# Nanobody mutations against a Fulvivirga carboxypeptidase-like regulatory domain

The site on this carboxypeptidase-like regulatory domain-containing protein from Fulvivirga mixes largely hydrophobic strands with polar loops. A binder has to cover the greasy side chains without depriving nearby polar groups of hydrogen-bond partners. All binding effects described here, like the structures, were predicted by computer and not measured.

Target sequence: MISSFAVSHKNSYPKAADLSDGSRICLAKTEFMSISGIVISGNGIPLGHASILSPDHDQVTSTSLTGQFSITAPVNGLLEVSCQGHKTMTVTINHSSFLLIMLQPDGL

Starting nanobody: EVQLQASGGGLVQAGGSLRLSCAASRSSFSENIMGWYRQAPGKQRELVASIDSSGQPMYPDSVKGRFAISRDNAENTVYLQMNSLKPEDTAVYYCNTINPDFDEFWGQGTQVTVSS

Predicted structure:
Amino acid sequence: MISSFAVSHKNSYPKAADLSDGSRICLAKTEFMSISGIVISGNGIPLGHASILSPDHDQVTSTSLTGQFSITAPVNGLLEVSCQGHKTMTVTINHSSFLLIMLQPDGL
Amino acid sequence: EVQLQASGGGLVQAGGSLRLSCAASRSSFSENIMGWYRQAPGKQRELVASIDSSGQPMYPDSVKGRFAISRDNAENTVYLQMNSLKPEDTAVYYCNTINPDFDEFWGQGTQVTVSS
Repeated sequence: MISSFAVSHKNSYPKAADLSDGSRICLAKTEFMSISGIVISGNGIPLGHASILSPDHDQVTSTSLTGQFSITAPVNGLLEVSCQGHKTMTVTINHSSFLLIMLQPDGL
Repeated sequence: EVQLQASGGGLVQAGGSLRLSCAASRSSFSENIMGWYRQAPGKQRELVASIDSSGQPMYPDSVKGRFAISRDNAENTVYLQMNSLKPEDTAVYYCNTINPDFDEFWGQGTQVTVSS
């Protein structure tokens, strides 16, 4: 017996409300930009297969074998950058379209 | 075709300072990542400083606090101020630039020699 009540189980996460006056101060629609860059380890070696996540927009990409990436993200958003063997880093996009990101090794 | 001219190397005693400069011909650097690398004989080339298009610098621990990178986009020039120099800083220093299309260009090296 199969019951499909997928919608009857309301998502426990409320939908975003656009009621804040702080949102009206940022009345510009969310601006997106193409952001590219290079991810390196602390000694300058490019990191392939690093993950680049734009959490504000739920977009993800990974670096090439030469550490290169490209992602569309909000101009004032954040990037989460992770790579095996390295500490995850959060980077603020400060209207820069071309970034260098250095990850610290796990240290252990 | 971008050409990079690195200069400012020389002989200096330990504890001394040098300032390297790297000027580019006929290309705007404003969107590029600029970097300084060094290579001692028999060693791999290593990053010593970089500065991105937002002007954010980045240094490995070996030079942090002693070296400072800066850029002058109007002059298409990047600088490396090296203070508190040690004999282990002896190397050929190279500048590079990487544009947003990931084209990489390297300058000729300039020798830095730090005597004890």

Numbering runs sequentially along each chain, not by an antibody scheme. All mutations were in the nanobody, and each design was built on and compared with the baseline, the highest-ranked design up to that point.

## Ser53 to Arg, Phe102 to Leu

Ser53 in CDR2 grazed the target's Phe98, while Phe102 in CDR3 lay against target Gly37, Ile38, Gln68 and Phe98. With Arg and Leu in their places, the design ranked lower and had no reliable pose. Leucine may have covered too little of that patch, or arginine may have crowded it.

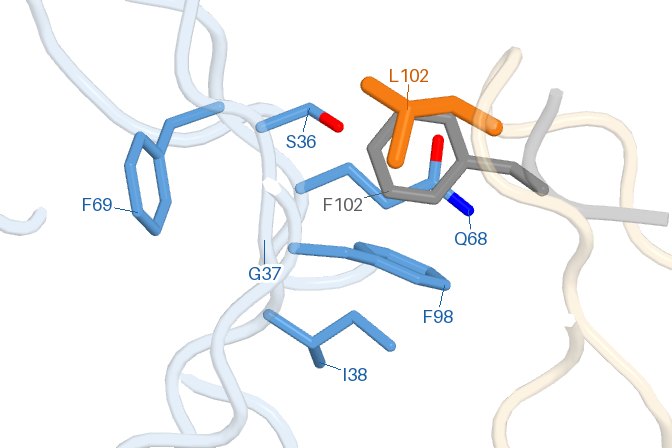
Phe102 to Leu beside target Gly37, Ile38, Gln68 and Phe98, with the old side chain gray, the new one orange and target residues blue. Here and below, any dashes link polar atoms that lie close in one sampled model; only those that persist from model to model count as bonds in the text.

## Ile33 to Val, Met58 to Gln

Ile33 in CDR1 rested on target Phe98, Leu99 and Leu100, and Met58 in CDR2 on target Leu100, Ile101 and Met102. The Val33/Gln58 design ranked higher and became the baseline. Valine kept the same partners. Glutamine packed against target Met89 and hydrogen-bonded to the backbone of Leu100 and Met102. Its amide probably satisfied strand backbone groups that methionine could only cover, although neither mutation was tested alone.

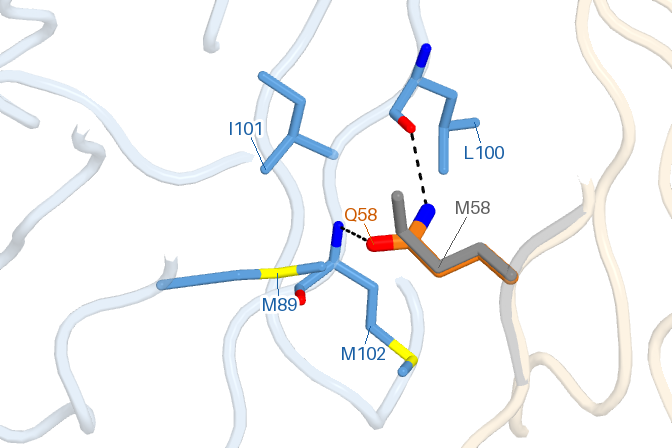
Met58 to Gln near target Met89, Leu100, Ile101 and Met102, with the old binder laid onto the new pose.

## Ser53 to His, Gln56 to Ser, Phe102 to Ile

In the new baseline, Ser53 brushed target Ser96, Gln56 hydrogen-bonded to the backbone of target Thr92, and Phe102 covered target Gly37, Gln68 and Phe98. The triple mutant ranked far lower, with no dependable binding mode. Serine may have been too short to reach Thr92, and isoleucine lacks a flat packing face.

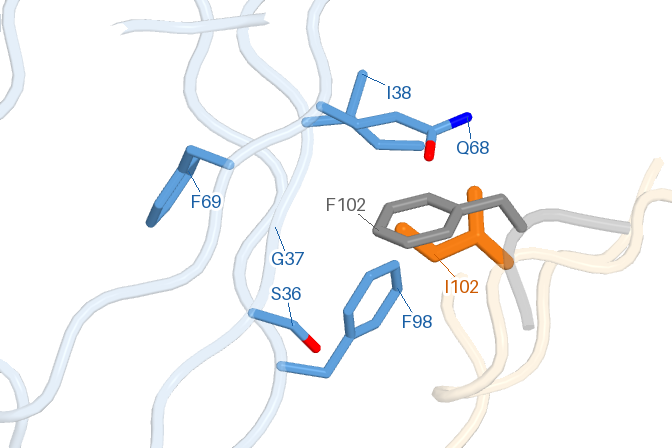
Phe102 to Ile near target Gly37, Gln68 and Phe98.

## Glu31 to Met, Asp52 to Ile, Pro100 to Val

Glu31 in CDR1 skimmed target Ser97 and Phe98, Asp52 in CDR2 hydrogen-bonded to target Ser96, and Pro100 in CDR3 sat against target Phe98. These hydrophobic replacements ranked much lower and left the pose uncertain. Isoleucine cannot make aspartate's hydrogen bond, and losing proline may have loosened CDR3.

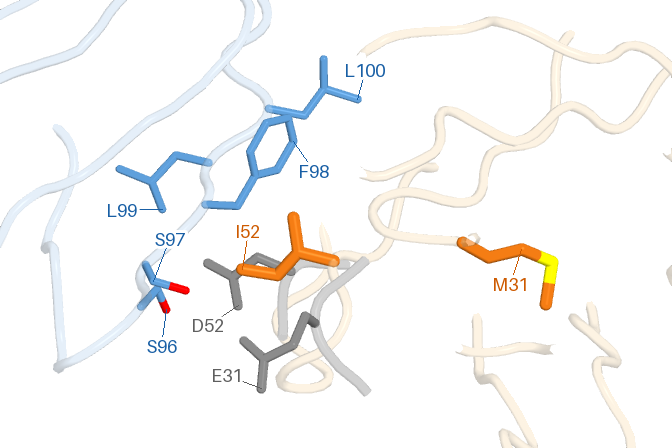
Asp52 to Ile and Glu31 to Met beside target Ser96, Ser97 and Phe98.

## Gln56 to Asn, Asn99 to Ser

Gln56 reached the target's Thr92 backbone, and Asn99 in CDR3 had only a glancing contact with target Phe98. The ranking stayed about level, so the baseline was kept. Asn56 bonded to target Ser96 instead, Ser99 remained marginal, and the nanobody's Gln58 lost its packing on target Met89. Trading one hydrogen bond for another apparently gained little.

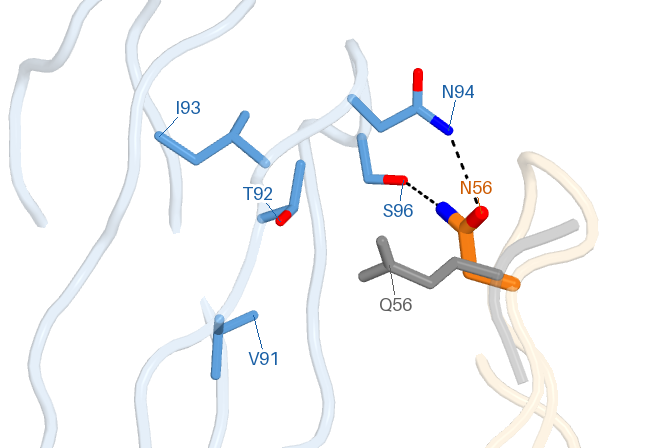
Gln56 to Asn near target Thr92, Asn94 and Ser96.

## Gln56 to Ser, Phe102 to Thr

Gln56 held the target's Thr92 backbone, and Phe102 spanned target Gly37, Gln68 and Phe98. Putting small hydroxyl side chains at both positions ranked far lower, and no trustworthy pose emerged. The likely costs were shorter reach in CDR2 and less buried surface in CDR3.

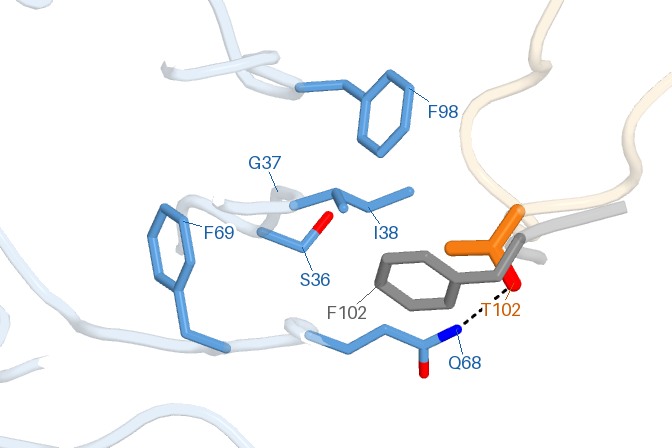
Phe102 to Thr near target Gly37, Gln68 and Phe98.

## Val33 to Trp, Phe102 to Asn

Val33 touched target Phe98, Leu99 and Leu100, while Phe102 also met target Phe98, along with Gly37 and Gln68. This pair ranked much lower and could not be placed with confidence. Tryptophan may have overfilled valine's space, and asparagine offered little hydrophobic surface.

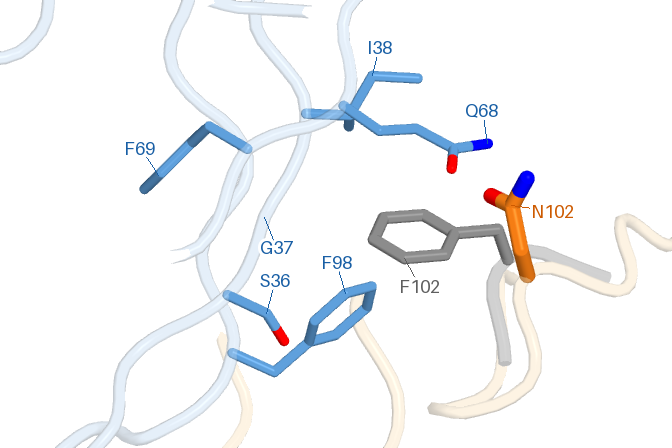
Phe102 to Asn near target Gly37, Gln68 and Phe98, with the variant laid onto the earlier design's pose.

## Ser54 to Thr, Asp101 to Ser

Ser54 in CDR2 lightly touched target Asn94 and Ser96, and Asp101 in CDR3 had no lasting target contact. The design ranked higher, and both mutations were carried forward. Thr54 packed against target Ser96, while Ser101 remained out of contact. Threonine's extra methyl plausibly tightened the fit, though removing a charge from CDR3 could also have helped.

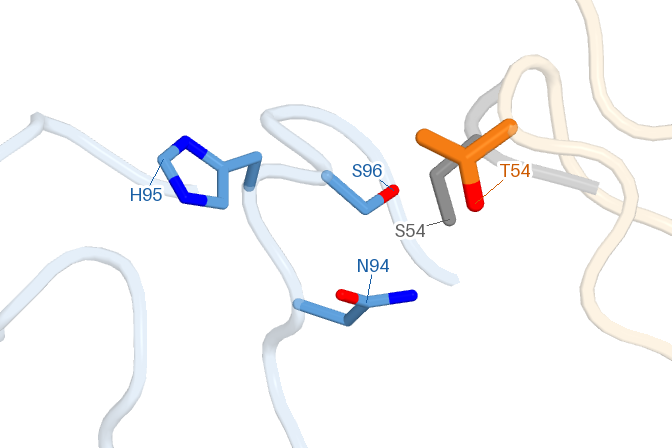
Ser54 to Thr beside target Asn94, His95 and Ser96.

## Asn99 to Gln, Pro100 to Arg, Phe102 to Val

All three CDR3 residues met the target's Phe98: Asn99 faintly, Pro100 closely, and Phe102 while also covering Gly37 and Gln68. The rewritten loop ranked far lower, with no convincing pose. Exchanging the rings for a flexible cation and a small branched side chain probably dismantled the packing around target Phe98.

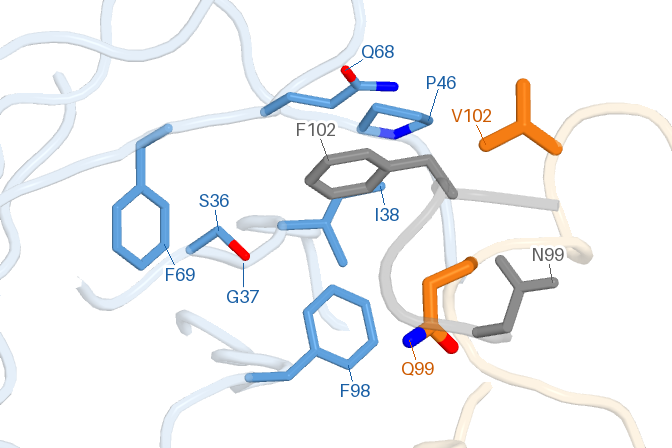
Phe102 to Val and Asn99 to Gln near target Gly37, Gln68 and Phe98, with the variant laid onto the earlier design's pose.

## Val33 to Ile, Met34 to Val, Glu104 to Gln

Val33 contacted target Phe98 and Leu100, whereas Met34 in CDR1 and Glu104 in CDR3 had no persistent partners on the target. Together the mutations ranked lower. Ile33 added contact with target Leu99 and the other two stayed clear, so the contacts did not explain the drop.

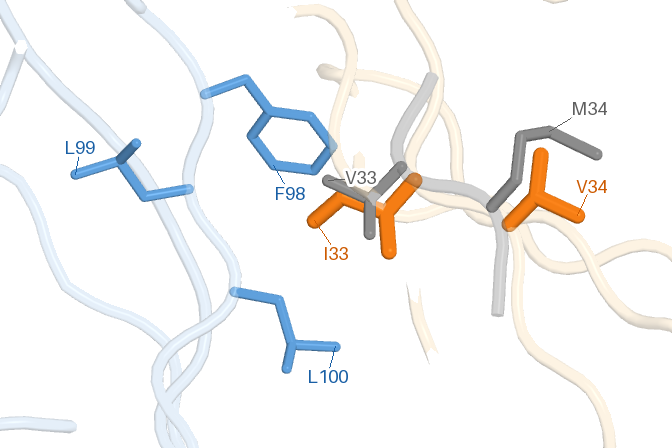
Val33 to Ile and Met34 to Val near target Phe98, Leu99 and Leu100.

## Thr54 to Val, Pro100 to Asp, Phe102 to Leu

Thr54 leaned on target Ser96, Pro100 on target Phe98, and Phe102 on target Gly37, Gln68 and Phe98. A much lower ranking followed, and the pose was unresolved. The design lost a hydroxyl beside a polar loop and put a charge where proline had met an aromatic ring. Either could have compounded the loss of Phe102.

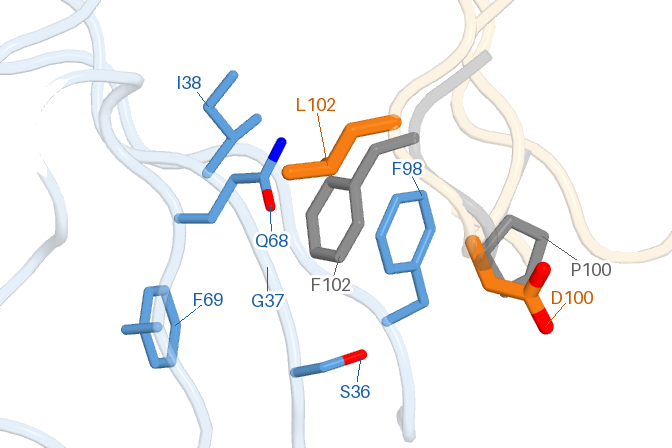
Phe102 to Leu and Pro100 to Asp near target Gly37, Gln68 and Phe98, with the variant laid onto the earlier design's pose.

## Val33 to Lys, Asp52 to Trp, Asn99 to Asp

Val33 sat on target Phe98 and Leu100, Asp52 bonded to target Ser96, and Asn99 grazed target Phe98. This combination ranked far lower and yielded no reliable complex. Charges beside hydrophobic strand residues were probably costly, as was a bulky ring in place of a small hydrogen-bond acceptor.

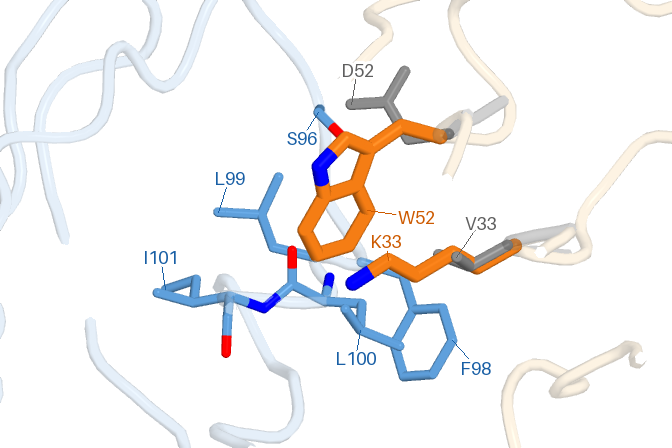
Asp52 to Trp and Val33 to Lys near target Ser96, Phe98 and Leu100, with the variant laid onto the earlier design's pose.

## Asp52 to Leu, Thr54 to Ser, Asn99 to Gly

Asp52 hydrogen-bonded to target Ser96 and Thr54 packed against it, while Asn99 skimmed target Phe98. The design ranked lower. Leu52 lay against target Leu99, and Ser54 and Gly99 made only faint contacts. Phe102 picked up target Ser36, but framework Gln44 lost its bond to target Asn43, and framework Leu47 lost target Gly42 and Met102. Loosening the hold on Ser96 may have shifted the whole nanobody.

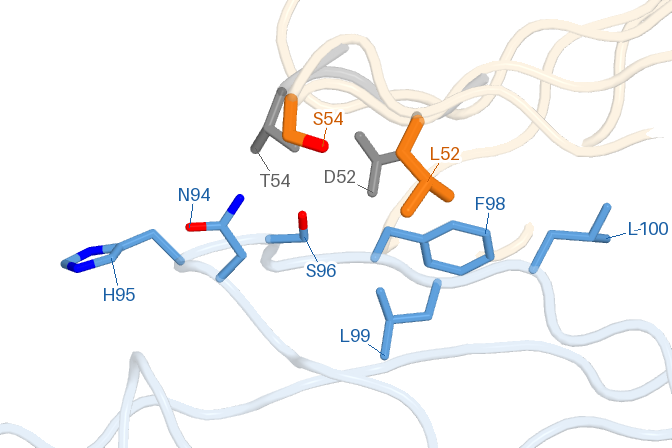
Asp52 to Leu and Thr54 to Ser near target Asn94, Ser96 and Leu99.

## Ser28 to Ala, Ser30 to Asp, Ile98 to Leu

Neither CDR1 serine had a stable target contact, while Ile98 in CDR3 touched target Ile38 and Phe98. This design ranked higher and took over as the baseline. Ala28 and Asp30 stayed out of contact, Leu98 kept only target Phe98, and framework Asp61 gained a hydrogen bond to target Gln104. A subtle reseating may have helped, but no one mutation could be credited.

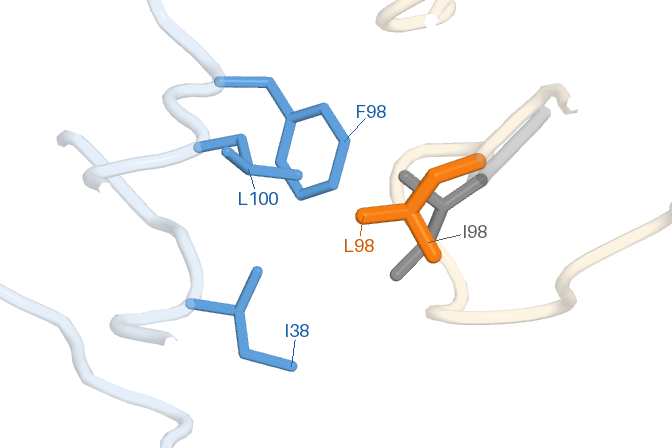
Ile98 to Leu beside target Ile38, Phe98 and Leu100.

## Gln56 to Asn, Pro57 to Thr, Asn99 to Ser

Gln56 bonded to the target's Thr92 backbone, Pro57 in CDR2 had no regular target contact, and Asn99 brushed target Phe98. The three mutations ranked higher and were retained. Asn56 hydrogen-bonded to target Asn94 and the backbone of Thr92 and Ile93, and Thr54 gained hydrogen bonds with target Asn94. Thr57 stayed clear, Ser99 remained peripheral, and Gln58 lost packing on target Met102 while keeping the backbone bond.

Asn56 and Ser99 had earlier made no difference as a pair. Removing proline may have let CDR2 settle against the target loop, although the baseline had also changed in between.

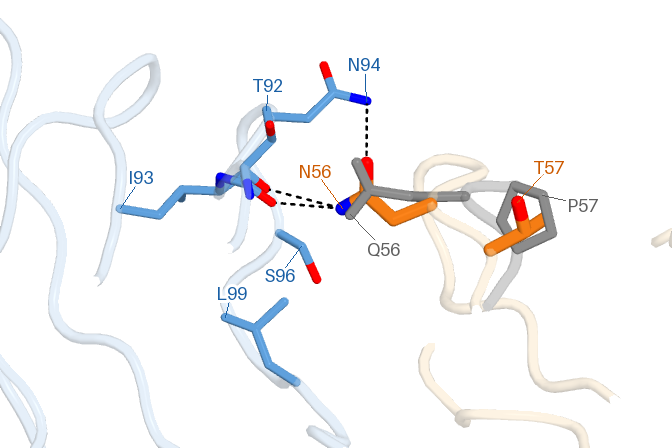
Gln56 to Asn and Pro57 to Thr near target Thr92, Ile93 and Asn94.

## Gln58 to Val, Phe102 to His

Gln58 packed against target Met89 and Ile101 and bonded to the backbone of Leu100 and Met102. Phe102 covered target Gly37, Ile38, Gln68 and Phe98. The double mutant ranked far lower and adopted a different pose, with Val58 on target Phe98, Leu99 and Leu100 and His102 lacking any steady contact. Valine cannot supply the amide's hydrogen bonds, and a smaller, polar ring was apparently a poor substitute for phenylalanine.

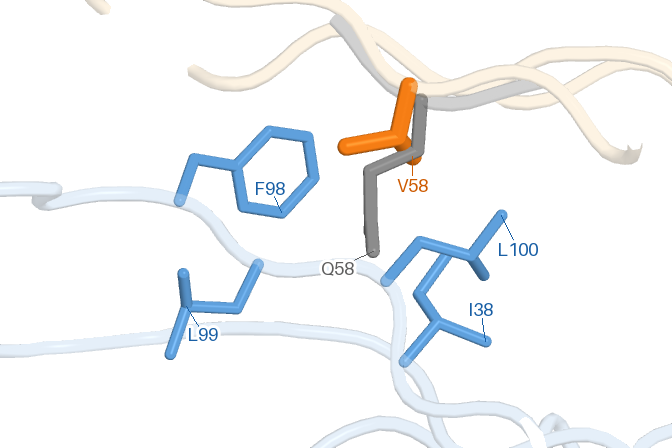
Gln58 to Val near target Phe98, Leu99 and Leu100, with the old binder laid onto the new pose.

## The final design and what the predictions favored

The best design overall was the one that introduced Asn56, Thr57 and Ser99, on top of Ala28, Asp30, Val33, Thr54, Gln58, Leu98 and Ser101. It ranked far higher than the start and had a confidently predicted interface.

Final nanobody: EVQLQASGGGLVQAGGSLRLSCAASRSAFDENVMGWYRQAPGKQRELVASIDSTGNTQYPDSVKGRFAISRDNAENTVYLQMNSLKPEDTAVYYCNTLSPSFDEFWGQGTQVTVSS

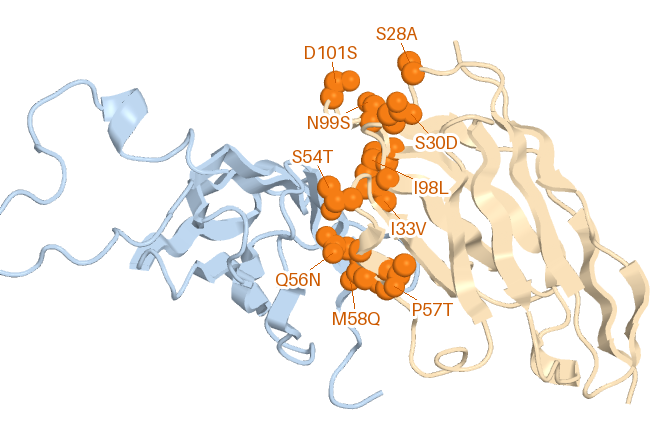
The final complex, with the target pale blue, the nanobody pale orange and side chains that differ from the start as orange spheres.

The predictions favored hydrophobic cover around the target's Phe98, supplied by compact Val33, Leu98, Pro100 and the broad ring of Phe102. Every design that replaced Phe102 or Pro100 ranked lower, though always with other mutations present.

Along the target's stretch from Thr92 to Ser96, they favored short polar side chains: Asp52, Thr54 and Asn56. At the backbone of target Leu100 and Met102, they favored the amide of Gln58. The nanobody's framework completed the interface, with Gln44 bonding to target Asn43, Leu47 to the Gly42 backbone and Asp61 to Gln104, and with Leu47 and Pro60 packing on target Met102.

Within the limits of combined mutations, the predictions argued against bulk or charge at nanobody position 33, larger residues at 53, charge at 100, serine at 56, and hydrophobic replacements for the hydrogen-bonding residues at 52, 54 and 58.